The target was FliT, a flagellar protein from Aeromonadaceae. Its binding site was a helical surface where nonpolar patches lay among acidic and basic side chains, and a 77-residue minibinder faced it with two helices.

Target sequence: MPSHQTENATTQEDIIASYQSLLASSIRMLHKAQDEDWVSLIDEESSYVAQVERLTRLESGIVLEPAQVVRKAELLAQILVQDREIRERLAQRKAELSRLIGQSQRQRQLNRAYSSSSNTP

Starting binder sequence: MSEIEILYRAVAGRLRRLAALQLSPYEATGDVSGFSRETVRLMREFLDDDWDSYSDPEEREQARRFLEILREVEARI

In silico complex, binder last:
């Protein structure tokens, strides 16, 4: 029968471990973005969202001790830095795809002009 | 290509959820311990950058509230 005191200490440790797991997940996601492994990135993102939802529930109503507040803040700062790097790579890829789509559209427009209106000998 | 757009929007929604982990306790307690200027700046930057990505009115309202809270916290730290 765990006491209220013991259960609260275990819960705070579980909360910090969850932030550590989120950071590890963010680092894996950055590697997947660097490797252009978008399928694995989508899978990791889904798992990540579920972890954040669980963490929200775990942390609900809990007042972290001062040392754990500092630890949480440090982990969140690192997670946010990883997110910035992931977002930059996604934005770069999105821009690249937009250029390629534009080139393909221009090629199709040329083909249609040739096919529909040309009487070229 | 829609795959990349889906990922980009998911990551933007993720940032809002991450901000909630720190900002929602602040809404309840007013406690600024654990905030740093670096973290406040990063959260503001991300919410500002993602503003046009929020199509759901509830998402936009939450992001607006969080930006207001971050201004408040910055003045107190």
């Amino acid at each position: 029968m765990p006491s209220h005191q013991t259960e609260n200490a275990t819960t705070q440790e579980d909360i910090i471990a969850s932030y550590q797991s989120l950071l590890a997940s963010s680092i894996r996601m950055l590697h997947k973005a660097q490797d252009e492994d978008w399928v694995s990135l989508i899978d990791e993102e889904s798992s990540y969202v579920a972890q954040v939802e669980r963490l929200t529930r775990l942390e609900s109503g809990i007042v972290l001790e001062p040392a754990q507040v500092v630890r949480k803040a440090e982990l969140l700062a690192q997670i946010l830095v990883q997110d910035r790097e992931i977002r930059e790579r996604l934005a770069q890829r999105k821009a690249e795809l937009s250029r390629l789509i534009g080139q393909s559209q221009r090629q199709r427009q040329l083909n249609r002009a040739y096919s529909s209106s040309s009487n070229t000998p | 290509m829609s795959e990349i757009e889906i990922l980009y929007r998911a990551v933007a929604g993720r940032l809002r959820r991450l901000a909630a982990l720190q900002l929602s306790p602040y809404e309840a307690t007013g406690d600024v311990s654990g905030f740093s200027r670096e973290t406040v700046r990063l959260m503001r930057e991300f919410l500002d950058d993602d503003w046009d990505s929020y199509s759901d009115p509830e998402e936009r309202e939450q992001a607006r509230r969080f930006l207001e809270i971050l201004r408040e916290v910055e003045a107190r730290i």

All structures were computer models, and every effect on binding was predicted from them rather than measured. Each round was compared with the baseline, the best design up to that point.

## Round 1: L15Y

Binder L15, in helix 1, rested against target D83 and R87. L15Y yielded a binder predicted to be about equivalent to the baseline and was not kept. Tyrosine retained both contacts and hydrogen-bonded to the target backbone at D83 and R84, without evident benefit.

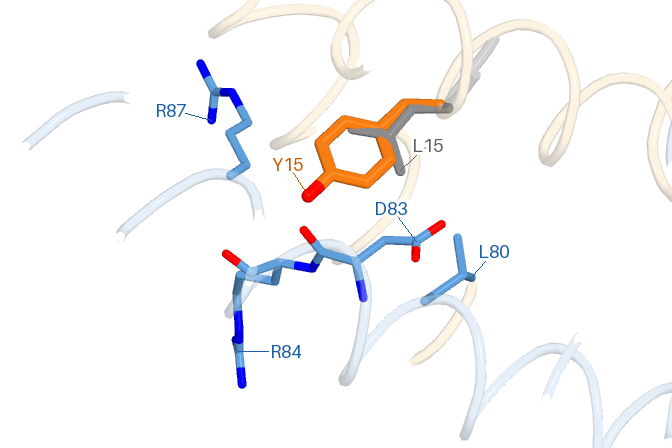
L15Y near target L80, D83, R84 and R87, with the old side chain gray, the new one orange and target residues blue. These views use one predicted model apiece and draw its polar contacts as dashes; the text counts only contacts that most of the models share.

## Round 2: L15Q

The same leucine, beside target D83 and R87, became glutamine. The predicted consequence of L15Q was preserved binding, so the baseline stood. Glutamine hydrogen-bonded to target R87 and the D83 backbone. These bonds may only have repaid the cost of taking a polar group out of water.

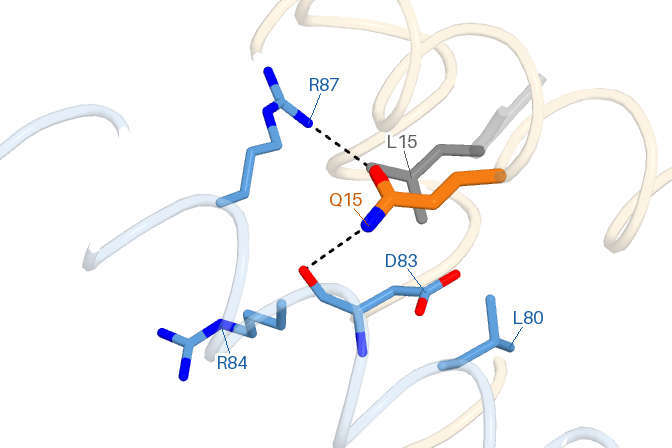
L15Q beside target L80, D83, R84 and R87.

## Round 3: L21E

Binder L21, in helix 1, nestled against target Y19, V52 and L55, with a backbone hydrogen bond to K72. L21E left the predicted hold far looser and was dropped. Those contacts disappeared, and glutamate sat near target E59. Lost nonpolar packing and charge repulsion probably both contributed.

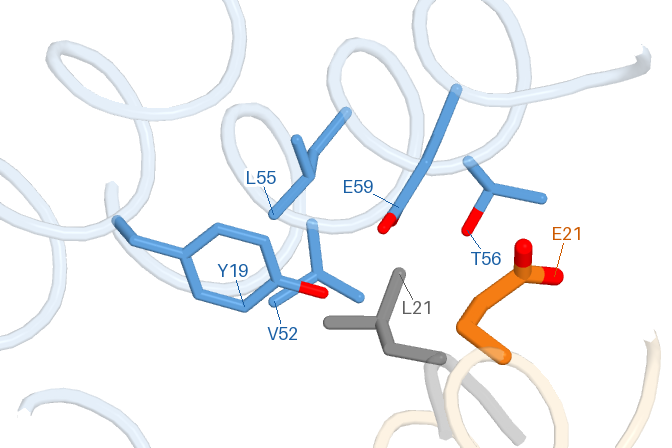
L21E among target Y19, V52, L55 and E59.

## Round 4: F46E

Binder F46, in helix 2, lay against target L80, R84 and R87. F46E yielded a looser binder in the prediction and was set aside. Glutamate formed salt bridges with both arginines, but these apparently did not make up for placing a charge where a nonpolar group had packed.

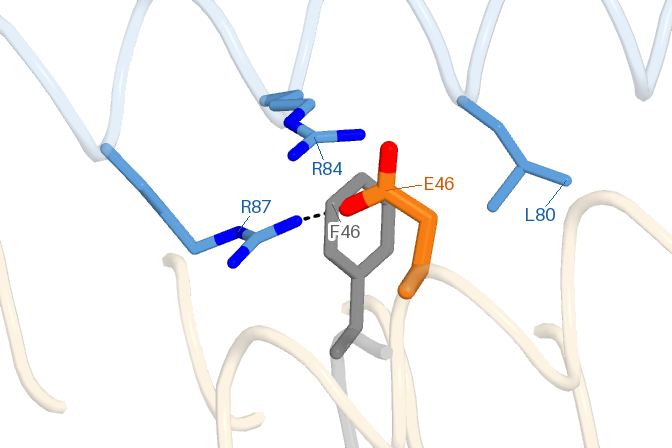
F46E with target L80, R84 and R87.

## Round 5: L42A

Binder L42, in helix 2, touched target L80. The computed consequence of L42A was greatly weakened binding, and leucine stayed. Alanine made no consistent target contact, and binder F46 lost target R84. A lone methyl group was probably too short to cover this patch.

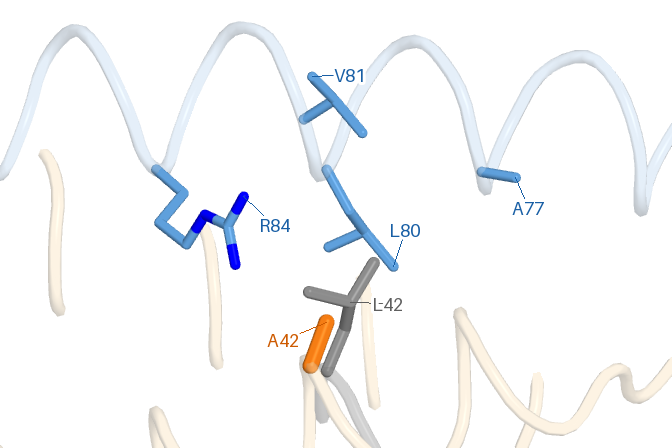
L42A opposite target A77, L80, V81 and R84.

## Round 6: E3V/L7R/F46W

In helix 1, binder E3 touched target I42, and binder L7 sat among target W38, L41, I42 and L90. Binder F46 met target L80, R84 and R87. E3V/L7R/F46W left the predicted hold far looser and was discarded. The binder could not be placed reliably, so no new contacts could be read. Arginine in a nonpolar pocket was a plausible cause, but the replacements were not tested separately.

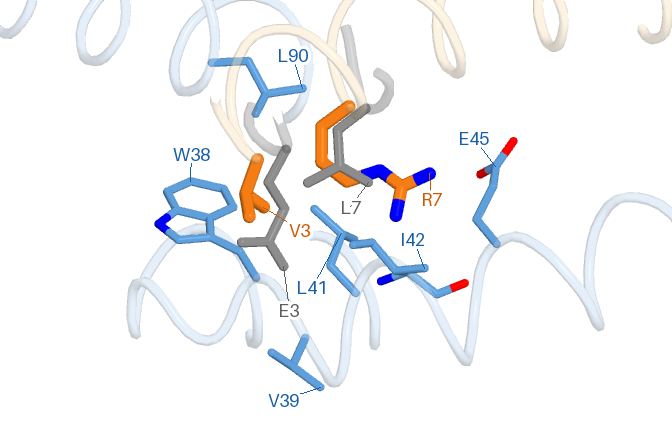
L7R and E3V near target W38, L41, I42 and L90.

## Round 7: E3D

Binder E3 leaned on target I42 near the start of helix 1. E3D yielded a binder computed to match the baseline and was not adopted. Aspartate still reached target I42, suggesting that the shorter acid sufficed.

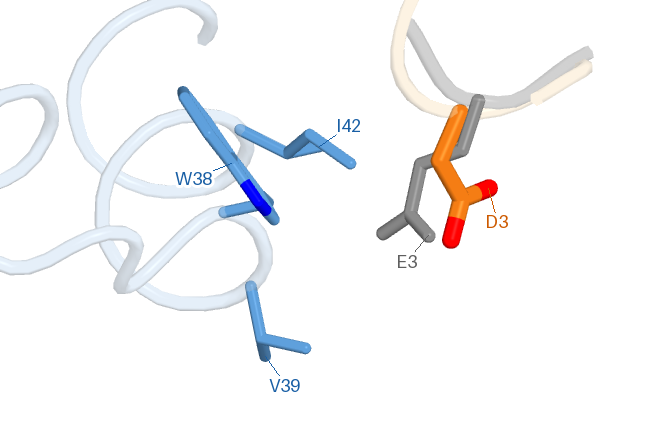
E3D beside target W38, V39 and I42.

## Round 8: L7W

Binder L7 occupied the pocket lined by target W38, L41, I42 and L90. The predicted consequence of L7W was weakened binding, so leucine remained. Tryptophan kept only I42 of those four, and binder E3 and I4 lost target I42 and W38, respectively. The ring was likely too bulky to sit as leucine had.

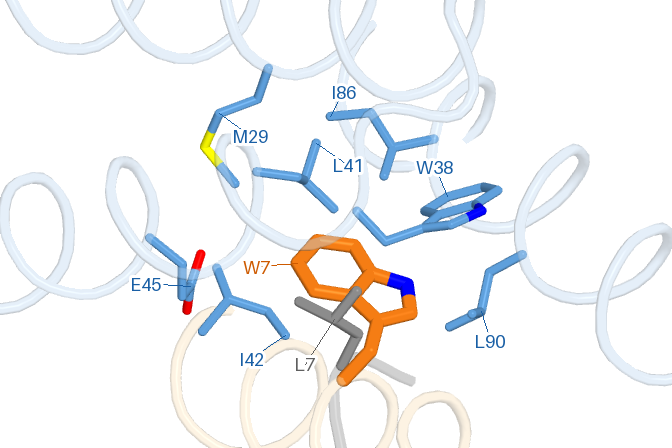
L7W among target W38, L41, I42 and L90.

## Round 9: Y8E/G34W/F46D

Binder Y8, in helix 1, lay on target L90. The binder's loop residue G34 grazed target V69 and A73, and its F46 met target L80, R84 and R87. Y8E/G34W/F46D left the modelled hold looser and was not kept. The new E8 and D46 formed salt bridges with target K94 and R87, respectively, while W34 made only glancing contact. Trading aromatic rings for acids may have hurt, as in round 4, though no single replacement could be blamed.

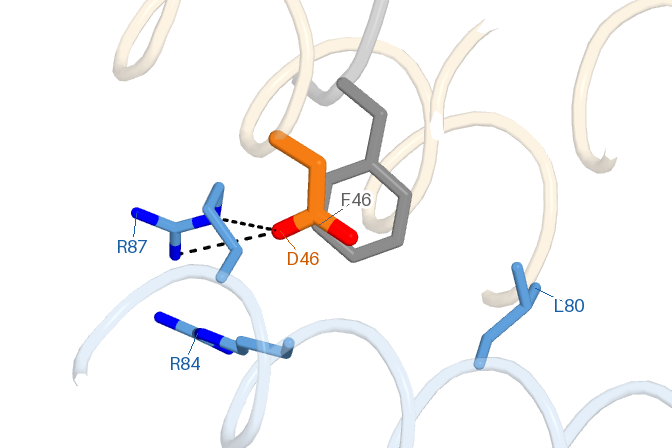
F46D with target L80, R84 and R87.

## Round 10: V11M

Binder V11, in helix 1, scarcely reached target E45, I86, R87 and L90. V11M yielded a binder predicted to be tighter, which became the baseline. Methionine packed against target D83, I86 and R87, with a backbone hydrogen bond to R87, and binder I6 gained target I42. The longer, flexible side chain probably filled space that valine had left empty.

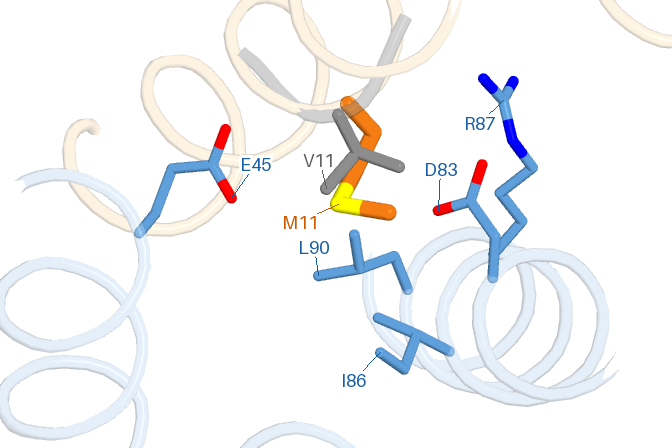
V11M among target D83, I86, R87 and L90.

## Round 11: D50Q

Binder D50, in helix 2, formed a salt bridge with target R87. The expected consequence of D50Q was preserved binding, and the baseline was unchanged. Glutamine rested on target R87 without the charge pairing, suggesting that the bridge contributed little.

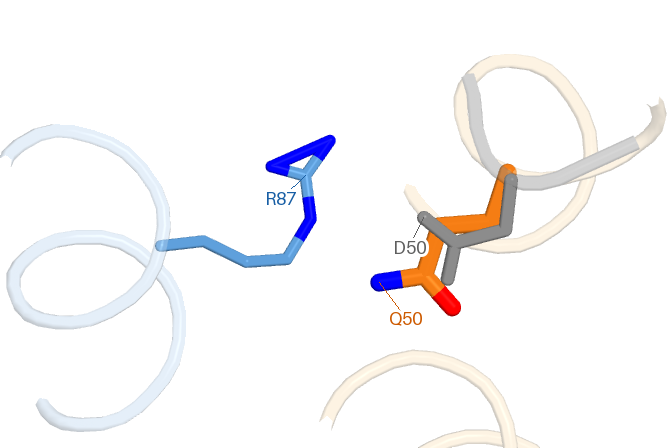
D50Q beside target R87.

## Round 12: M1W/R14V/M43F

The binder's terminal M1 touched target L97, and its M43, in helix 2, touched target L80. Binder R14, in helix 1, formed salt bridges with target E45 and D83, hydrogen-bonded to S26 and lay against M29 and Y48. M1W/R14V/M43F left the predicted hold far looser and was rejected. The binder shifted, its V14 and F43 both met target R87, and its W1 found no stable partner. Losing the arginine network was a likely contributor, although this round did not isolate it.

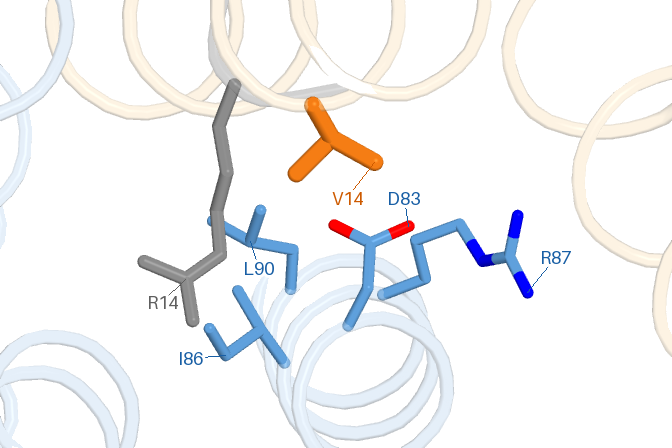
R14V near target D83, I86, R87 and L90, with the old binder overlaid on the new pose.

## Round 13: T39S

Binder T39, in helix 2, contacted target L80. T39S yielded a tighter binder in the model and was carried forward. Serine only brushed target A77 and L80, and binder R41 came near the similarly charged target R84. These contacts did not explain the gain.

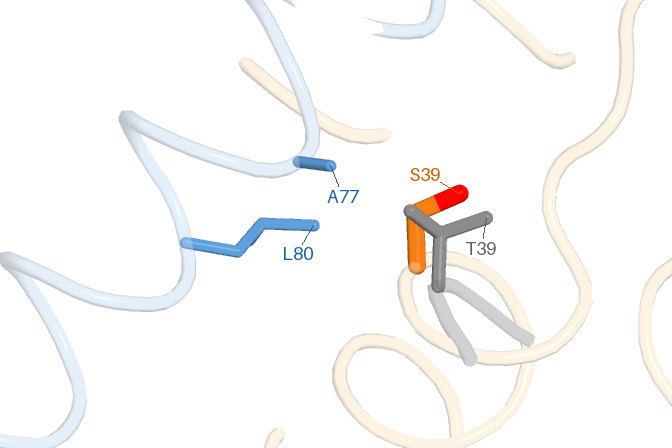
T39S near target A77 and L80.

## Round 14: R14L

Binder R14 still paired with target E45 and D83 and contacted S26, M29 and Y48. The predicted consequence of R14L was weakened binding, so arginine was retained. Leucine settled against target D83 and R87 as the binder moved. A long, positive side chain between the two acids apparently helped fix the binder's position, which neither leucine nor valine had preserved.

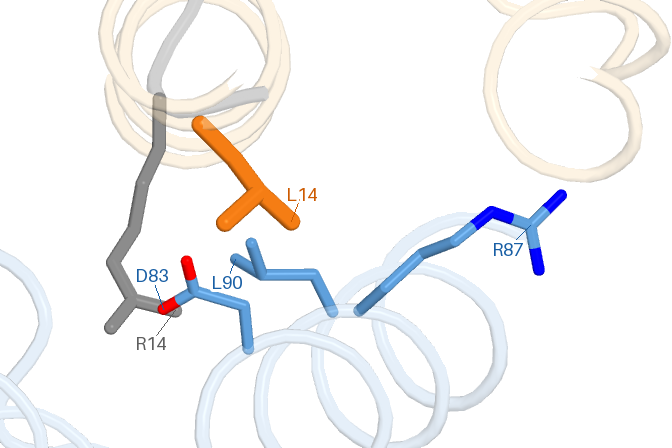
R14L near target D83, R87 and L90, with the old binder superimposed on the new pose.

## Round 15: F46L

Binder F46 still lay across target L80, R84 and R87. F46L left the predicted hold tighter and joined the baseline. Leucine packed against target R84, binder L42 gained target V81 and R84, and binder R41 no longer sat close to that arginine. A smaller nonpolar side chain may have let helix 2 settle better, without the charge that the acids had brought.

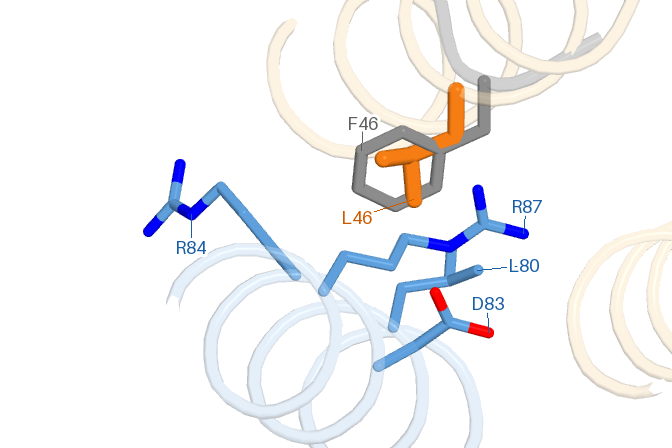
F46L with target L80, D83, R84 and R87.

## Round 16: R17L/G34A/D50A

Binder R17, in helix 1, lay on target V49 and V52. Binder G34 skimmed target V69 and A73, and binder D50 paired with target R87. R17L/G34A/D50A yielded a binder predicted to be tighter, and all three replacements were kept. The new L17 met target V52, A34 met target V69, and A50 hardly reached target R87. Better nonpolar matching may have outweighed the lost polar contacts, including the hydrogen bond from binder R14 to target S26, but the credit could not be divided.

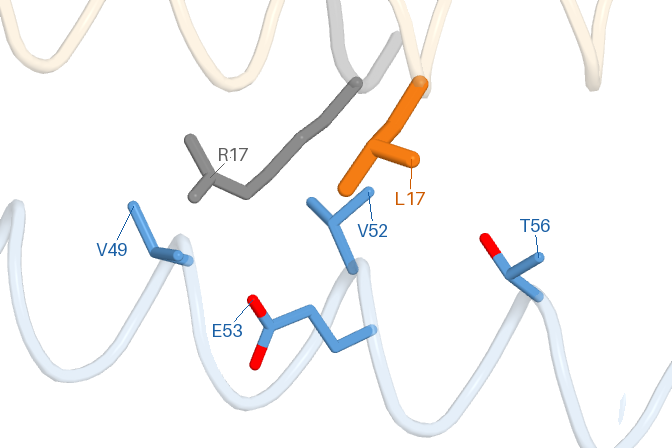
R17L near target V49, V52, E53 and T56.

## The resulting design

The best design carried V11M/R17L/G34A/T39S/F46L/D50A. It was predicted to bind far better than the starting binder, and its interface was modelled with confidence.

Final binder sequence: MSEIEILYRAMAGRLRLLAALQLSPYEATGDVSAFSRESVRLMRELLDDAWDSYSDPEEREQARRFLEILREVEARI

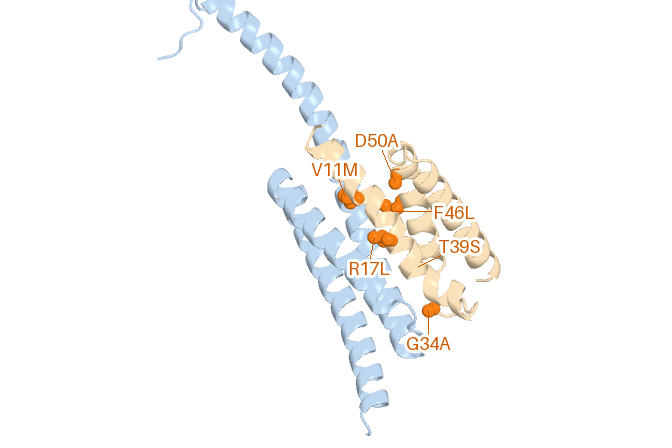
The final complex, with the target pale blue, the binder pale orange and side chains that differ from the start as orange spheres.

## What the predictions favored

Along binder helix 1, the predictions favored nonpolar side chains sized to their sites: leucine at 7 against target L41, I42 and L90, methionine at 11 reaching target I86, and leucine at 21 against target Y19 and L55. Among these they favored arginine at 14, bridging target E45 and D83. On helix 2, they favored leucines at 42 and 46 over target L80 and R84.

Binder S39 helped for unclear reasons, and L17, A34 and A50 were supported only as a group. Binder positions 3, 15 and 50 tolerated the single replacements tried.

The predictions argued against a bulky ring at binder position 7, a nonpolar substitute at 14, acids at 21 or 46, and truncation at 42. New hydrogen bonds at 15 and salt bridges at 46 brought no predicted gain over the nonpolar packing they replaced.